# Side-chain changes in a minibinder against a bacterial DUF2283 protein

The starting design is a 77-residue minibinder whose three helices lie against a bacterial DUF2283 domain-containing protein. All structures and binding outcomes described here are computational predictions, not experimental measurements.

Target sequence: MEAVKILEKREKIDWEYDKEGDVLYLSIGKPRKATGVDIGQGVIVRYDEKKKEVVGLTVLGVRSKLLENLKKS

Starting design: GPEPPLSEGEERLLRLASEFPPEAYLGFRREIARPFRRGARRMRRDEALSRSLRAAARDFERRSERVYRELLRRRAQ

This is the structural model for those sequences.
């Protein structure tokens, strides 16, 4: 009802993969200053404390994670 | 159907994922989703943040599924 509608209107989500750094960036909306929150396993959430919103995601070591999951199979 | 083309970032992730069996990509998706659930539980006192984390996880799952479908489609060719 309330919060879900607001998030849907904020809308555009972009993915960027930095091959040199092996980092996946996911950004929601226009660039904003945000606090990084480490939620484990190389995943950092970018959080706008004033608006109480997640504005992005940073995944470290994408290739490394793929390799690790290949070795487990 | 006429889906829009993958973004440049999605193409780059797909290109990397193509170097591995699809099972490795599925494991990667699962590994990323796990911290979202843990994070939402740890931050349950902050309902807005916890809700945003769950929404972000759903968005990630949806977009990563599209990359997975394209990975399978290209391997079938």

The binder's first helix runs from the target strand bearing W15 to the target helix bearing R63 and L66, and the following loop covers target L67 and L70. The second helix passes from that target helix to strand residues I39 and L57. The third crosses target Y47 and V54 before returning to W15. Each candidate is compared with the working design, the best sequence up to that point.

## 1. Position 28, glutamine

Changing F to Q at position 28 gives a candidate that ranks lower. In the second helix, the phenylalanine rests against target V59, V62, K65 and L66. The variant cannot be placed reliably, so its contacts are unknown, but a polar amide probably suits this largely nonpolar patch poorly.

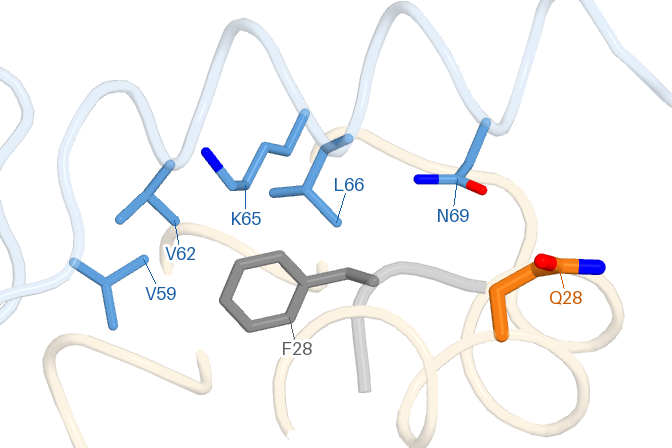
F to Q at position 28, overlaid on the earlier pose, with the old side chain gray, the new one orange and target V59, V62, K65, L66 and N69 blue. These views use one predicted model apiece and draw its polar contacts as dashes; the text follows the consensus of the predictions, so the two can differ.

## 2. Position 36, leucine

With F to L at position 36, the candidate ranks far higher and becomes the working design. Both side chains reach from the second helix to target I39 and L57, while neighbouring binder P35 trades target G40 for V43. Leucine may settle more easily here, although such similar contacts hardly explain so large a gain.

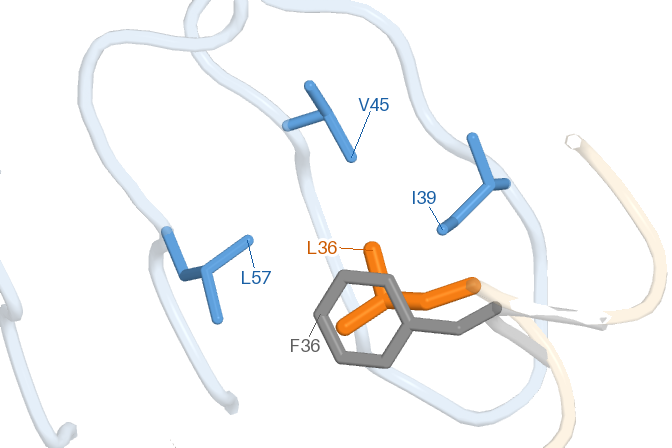
F to L at position 36, beside target I39, V45 and L57.

## 3. Position 20, valine

The change from F to V at position 20 ranks far lower. This loop phenylalanine covers L66, L67 and L70 on the target helix, and no dependable binding pose emerges with valine. Though still hydrophobic, valine is probably too short to span those leucines.

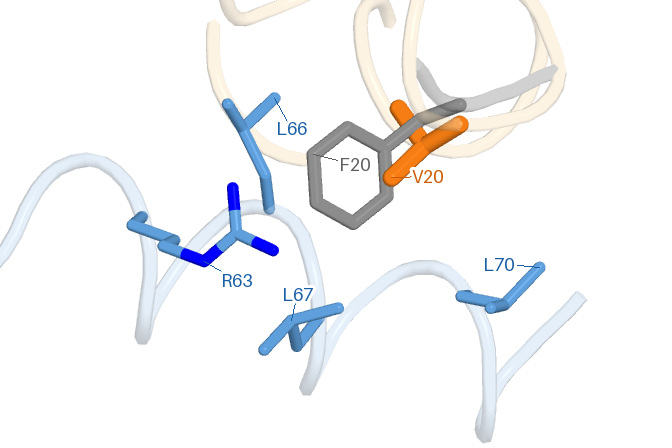
F to V at position 20, with target R63, L66, L67 and L70.

## 4. Position 16, aspartate

A much lower rank follows from L to D at position 16. Leucine in the first helix sits among target Y17, V62, R63 and L66, whereas aspartate only grazes Y17. Binder Y25 also loses target L66, and binder R63 loses target W15. A short, charged group that prefers water is presumably a poor filling for this site.

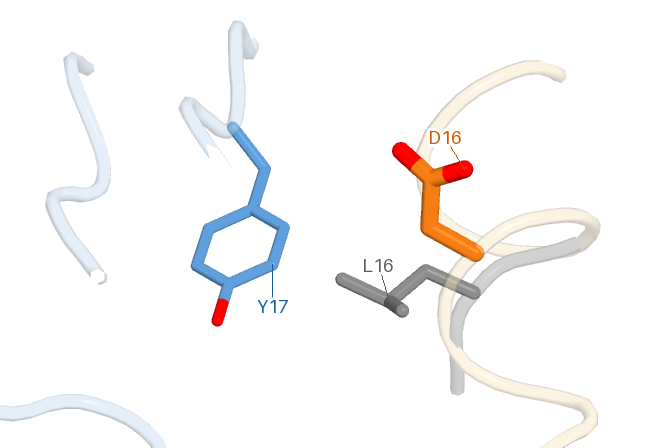
L to D at position 16 near target Y17, with the old binder superimposed on the new pose.

## 5. Position 28, tyrosine

The candidate carrying F to Y at position 28 ranks far lower. Either ring meets target V62, K65 and L66, and the contact lost, between binder S52 and target E53, lies elsewhere. The contacts leave the drop unexplained, but together with glutamine the result suggests that polar groups are costly to bury here.

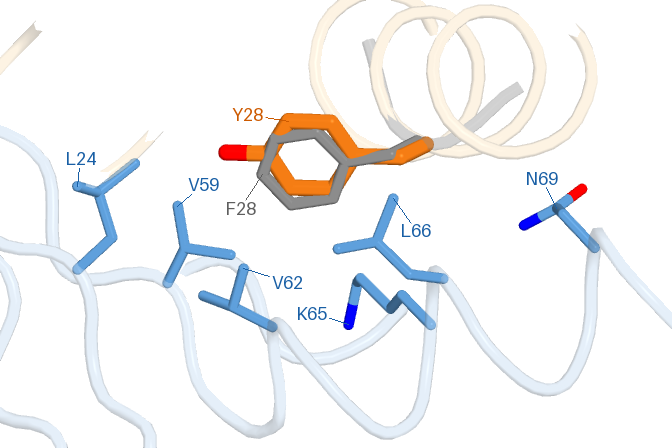
F to Y at position 28, among target L24, V59, V62, K65 and L66.

## 6. Position 9, leucine

Changing G to L at position 9 lowers the rank. Glycine in the first helix just brushes target W15 and E16, while leucine presses against both and D14. The third helix meanwhile loses contacts at target K52 and E53, and binder S52 replaces A56 against target V54. The added bulk may shift how the whole binder sits.

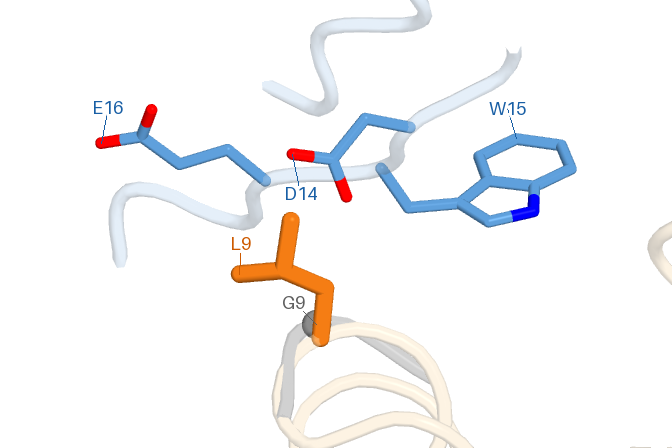
G to L at position 9, facing target D14, W15 and E16.

## 7. Position 63, serine

R to S at position 63 of the binder ranks far higher and is carried forward. The arginine in the third helix lies against target W15; serine keeps that contact and adds a hydrogen bond. Binder R12 gains a hydrogen bond to the W15 backbone, and binder L13 and F28 reach target L24. The smaller residue plausibly allows closer seating, outweighing contacts lost at target V62, L66 and K72.

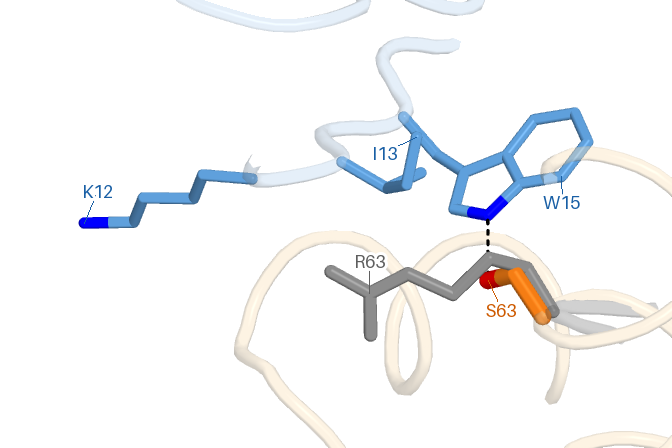
R to S at binder position 63, with target K12, I13 and W15.

## 8. Position 36, phenylalanine

The reverse change, L to F at position 36, ranks about the same, so leucine stays. Both residues contact target I39 and L57, and the second helix gains contacts with target V59 and K65. Leucine's earlier advantage therefore seems to depend on the surrounding sequence, which now includes binder S63.

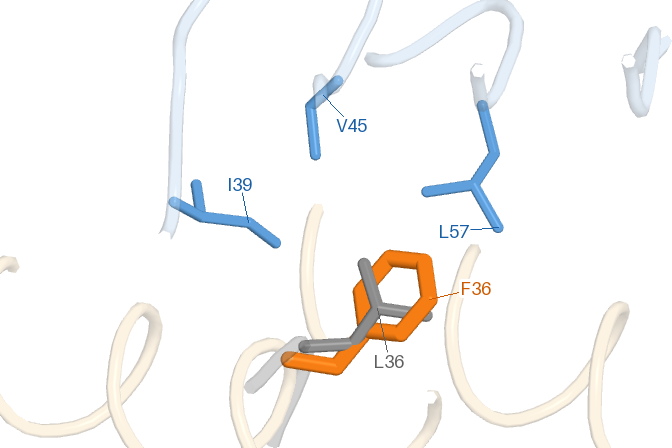
L to F at position 36, beside target I39, V45 and L57.

## 9. Position 9, valine

With G to V at position 9, the design ranks much lower. Valine makes fuller contact with target W15 than glycine does, but binder R12 loses its hydrogen bond to that residue's backbone, and binder F60 leaves target L57. Like leucine, valine may act as a wedge.

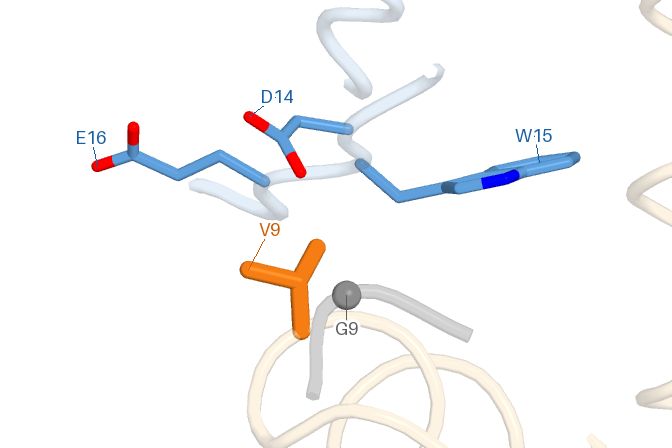
G to V at position 9, facing target D14, W15 and E16.

## 10. Position 52, tyrosine

The candidate with S to Y at position 52 ranks far lower. Serine in the third helix touches target E53 and hydrogen-bonds to the backbone of V54. Tyrosine spreads over target K52, E53 and V54 without that bond, and binder A56 loses V54. The large ring probably holds the helix away from the strand.

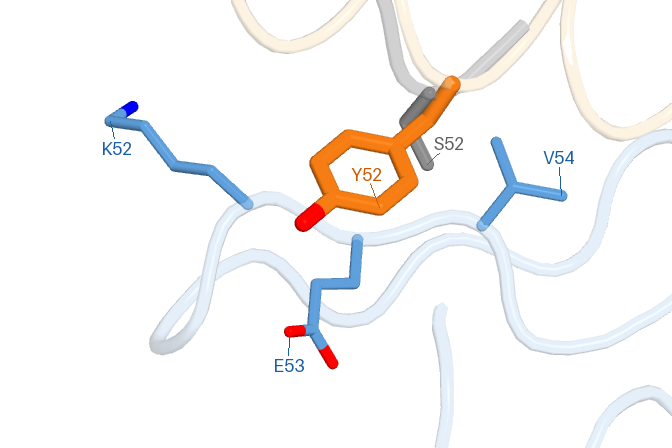
S to Y at binder position 52, alongside target K52, E53 and V54.

## 11. Position 9, tryptophan

G to W at position 9 ranks far below the working design. Where glycine skims target D14 and W15, tryptophan leans on W15. Binder L13 loses both W15 and L24 of the target, and binder F28 also loses L24, suggesting that the new contact displaces more useful ones.

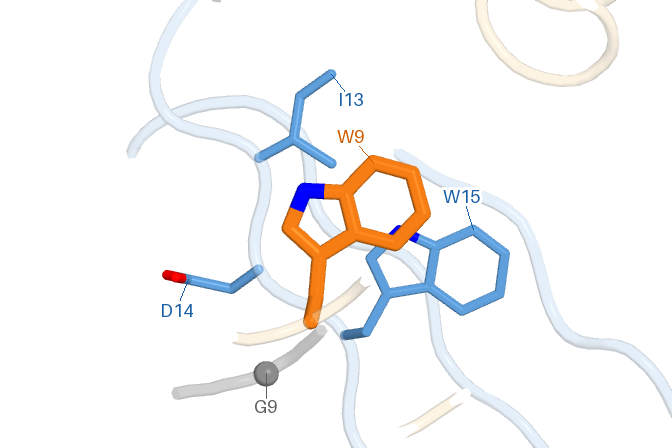
G to W at position 9, near target I13, D14 and W15.

## 12. Position 19, leucine

Changing E to L at position 19 sends the rank much lower. Glutamate in the first helix forms a salt bridge with target R63, while leucine finds no lasting partner. Binder L16 also loses that arginine, so the charge pair may help hold it in place.

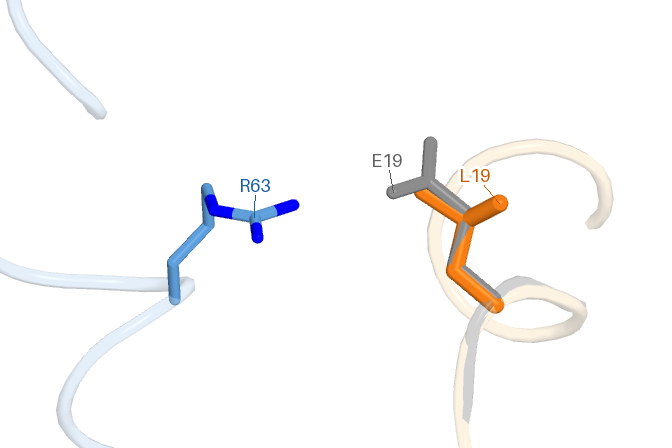
E to L at position 19, opposite target R63.

## 13. Position 56, arginine

The change from A to R at position 56 ranks lower. Alanine in the third helix rests on target V54; arginine keeps this contact, reaches target I28 and hydrogen-bonds to the V54 backbone. However, binder L53 and F60 lose target V45 and L57 respectively, and that hydrophobic packing may be worth more.

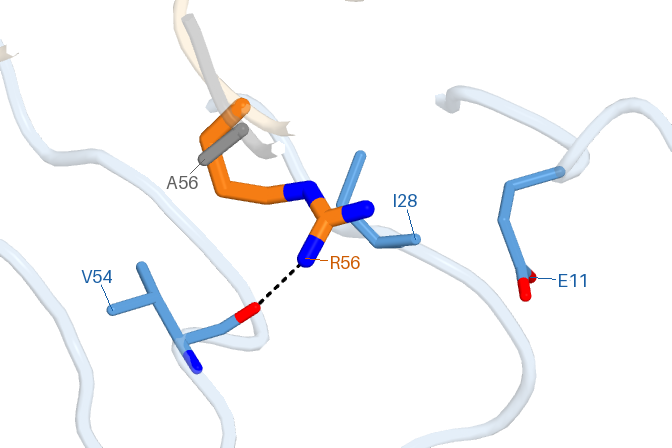
A to R at position 56, with target E11, I28 and V54.

## 14. Position 5, serine

P to S at position 5 leaves the rank essentially unchanged, and proline is retained. Neither residue engages the target consistently from the loop before the first helix, which probably accounts for the indifference.

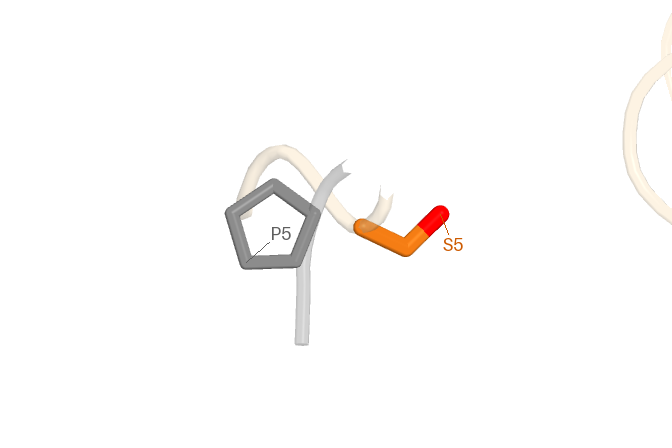
P to S at position 5, with no target residue near enough to draw.

## 15. Position 56, serine

A to S at position 56 results in a lower rank. Both residues contact target V54, so the contacts offer no clear cause. Serine and arginine are both more polar than alanine, whose methyl group may better match the valine.

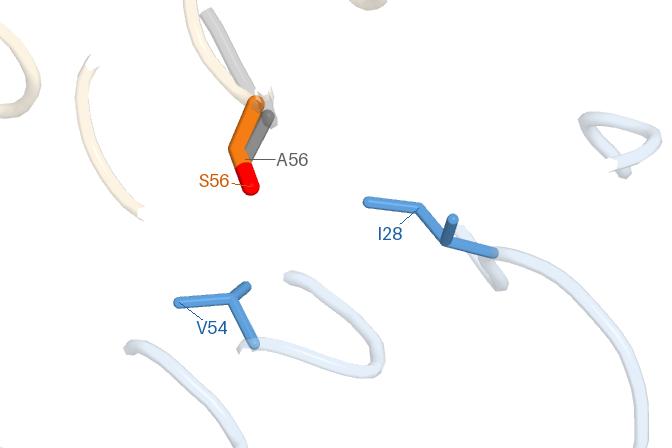
A to S at position 56, beside target I28 and V54.

## 16. Position 19, asparagine

With E to N at position 19, the candidate ranks lower. The salt bridge to target R63 disappears, asparagine makes no stable contact instead, and binder L16 again loses the arginine. Polarity alone apparently cannot replace glutamate's charge and reach.

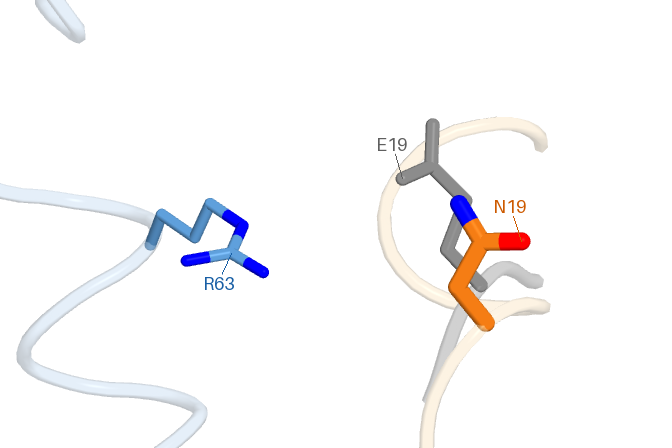
E to N at position 19, opposite target R63.

## 17. Position 35, leucine

P to L at position 35 ranks higher and enters the working design. Proline in the second helix touches target I39, Q41 and V43, whereas leucine keeps only Q41. Elsewhere, binder F20, E23 and F28 gain target R63, L70 and V59 respectively, while binder F60 loses target L57. Proline interrupts helical hydrogen bonding, so the benefit may come from a more regular helix.

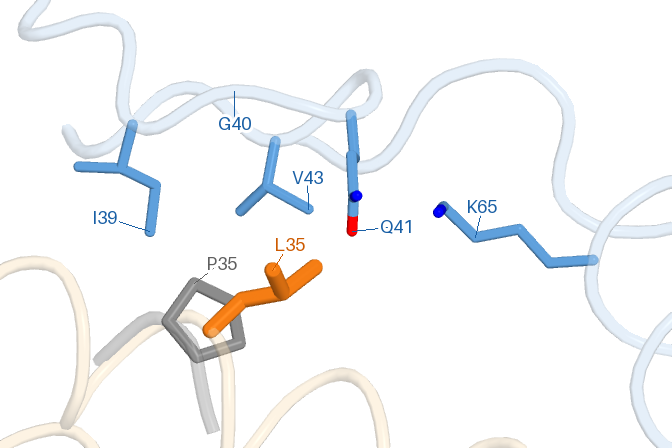
P to L at position 35, among target I39, G40, Q41, V43 and K65.

## 18. Position 16, glutamine

The candidate bearing L to Q at position 16 ranks far lower. Leucine contacts target Y17, R63 and L66, but glutamine retains only Y17, and the salt bridge from binder R12 to target D14 is among the other losses. Since neutral glutamine suffers as aspartate does, the site appears to need a nonpolar side chain.

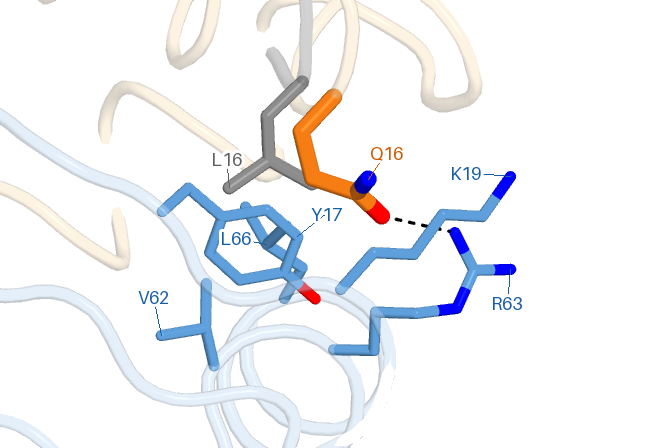
L to Q at position 16, with target Y17, V62, R63 and L66.

## 19. Position 9, tryptophan alongside L35

G to W at position 9, now in the design containing L35, ranks much lower. Tryptophan lies against target D14 and W15, which glycine scarcely reaches. Binder R12 loses its salt bridge to target E16, binder E23 leaves target L70, and binder R38 loses its hydrogen bond to the backbone of target I39. Bulk here again seems to disturb distant contacts.

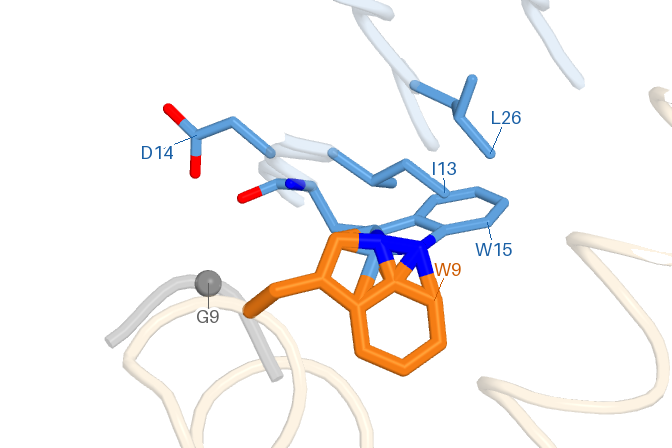
G to W at position 9, near target I13, D14, W15 and L26.

## The highest-ranked design

Candidate 17 is the best overall and ranks far higher than the start, with a confidently predicted interface. It combines F to L at position 36, R to S at position 63 and P to L at position 35.

Final design: GPEPPLSEGEERLLRLASEFPPEAYLGFRREIARLLRRGARRMRRDEALSRSLRAAARDFERSSERVYRELLRRRAQ

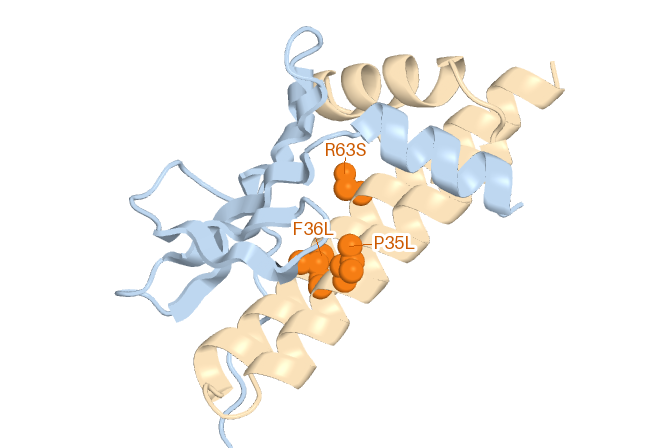
The whole final complex, with the target pale blue, the binder pale orange and side chains that differ from the start as orange spheres.

## What the target asks of a binder

The predictions favor nonpolar side chains against the target helix around L66: leucine at binder position 16 and phenylalanine at 20 and 28. Beside them, glutamate at 19 pairs with target R63. In the second helix, leucine is preferred to proline at 35, while position 36 covers target I39 and L57 about equally well with leucine or phenylalanine once binder S63 is present.

Along the target strands, the predictions favor small binder residues: glycine at 9, alanine at 56 and serine at 52 and 63, the last hydrogen-bonding to target W15. The changes to avoid are polar groups at 16, 28 and 56, a short side chain at 20, loss of the negative charge at 19, and bulk at 9, 52 or 56. Larger residues at those three sites add local contacts, but cost others across the interface and are predicted to bind less well.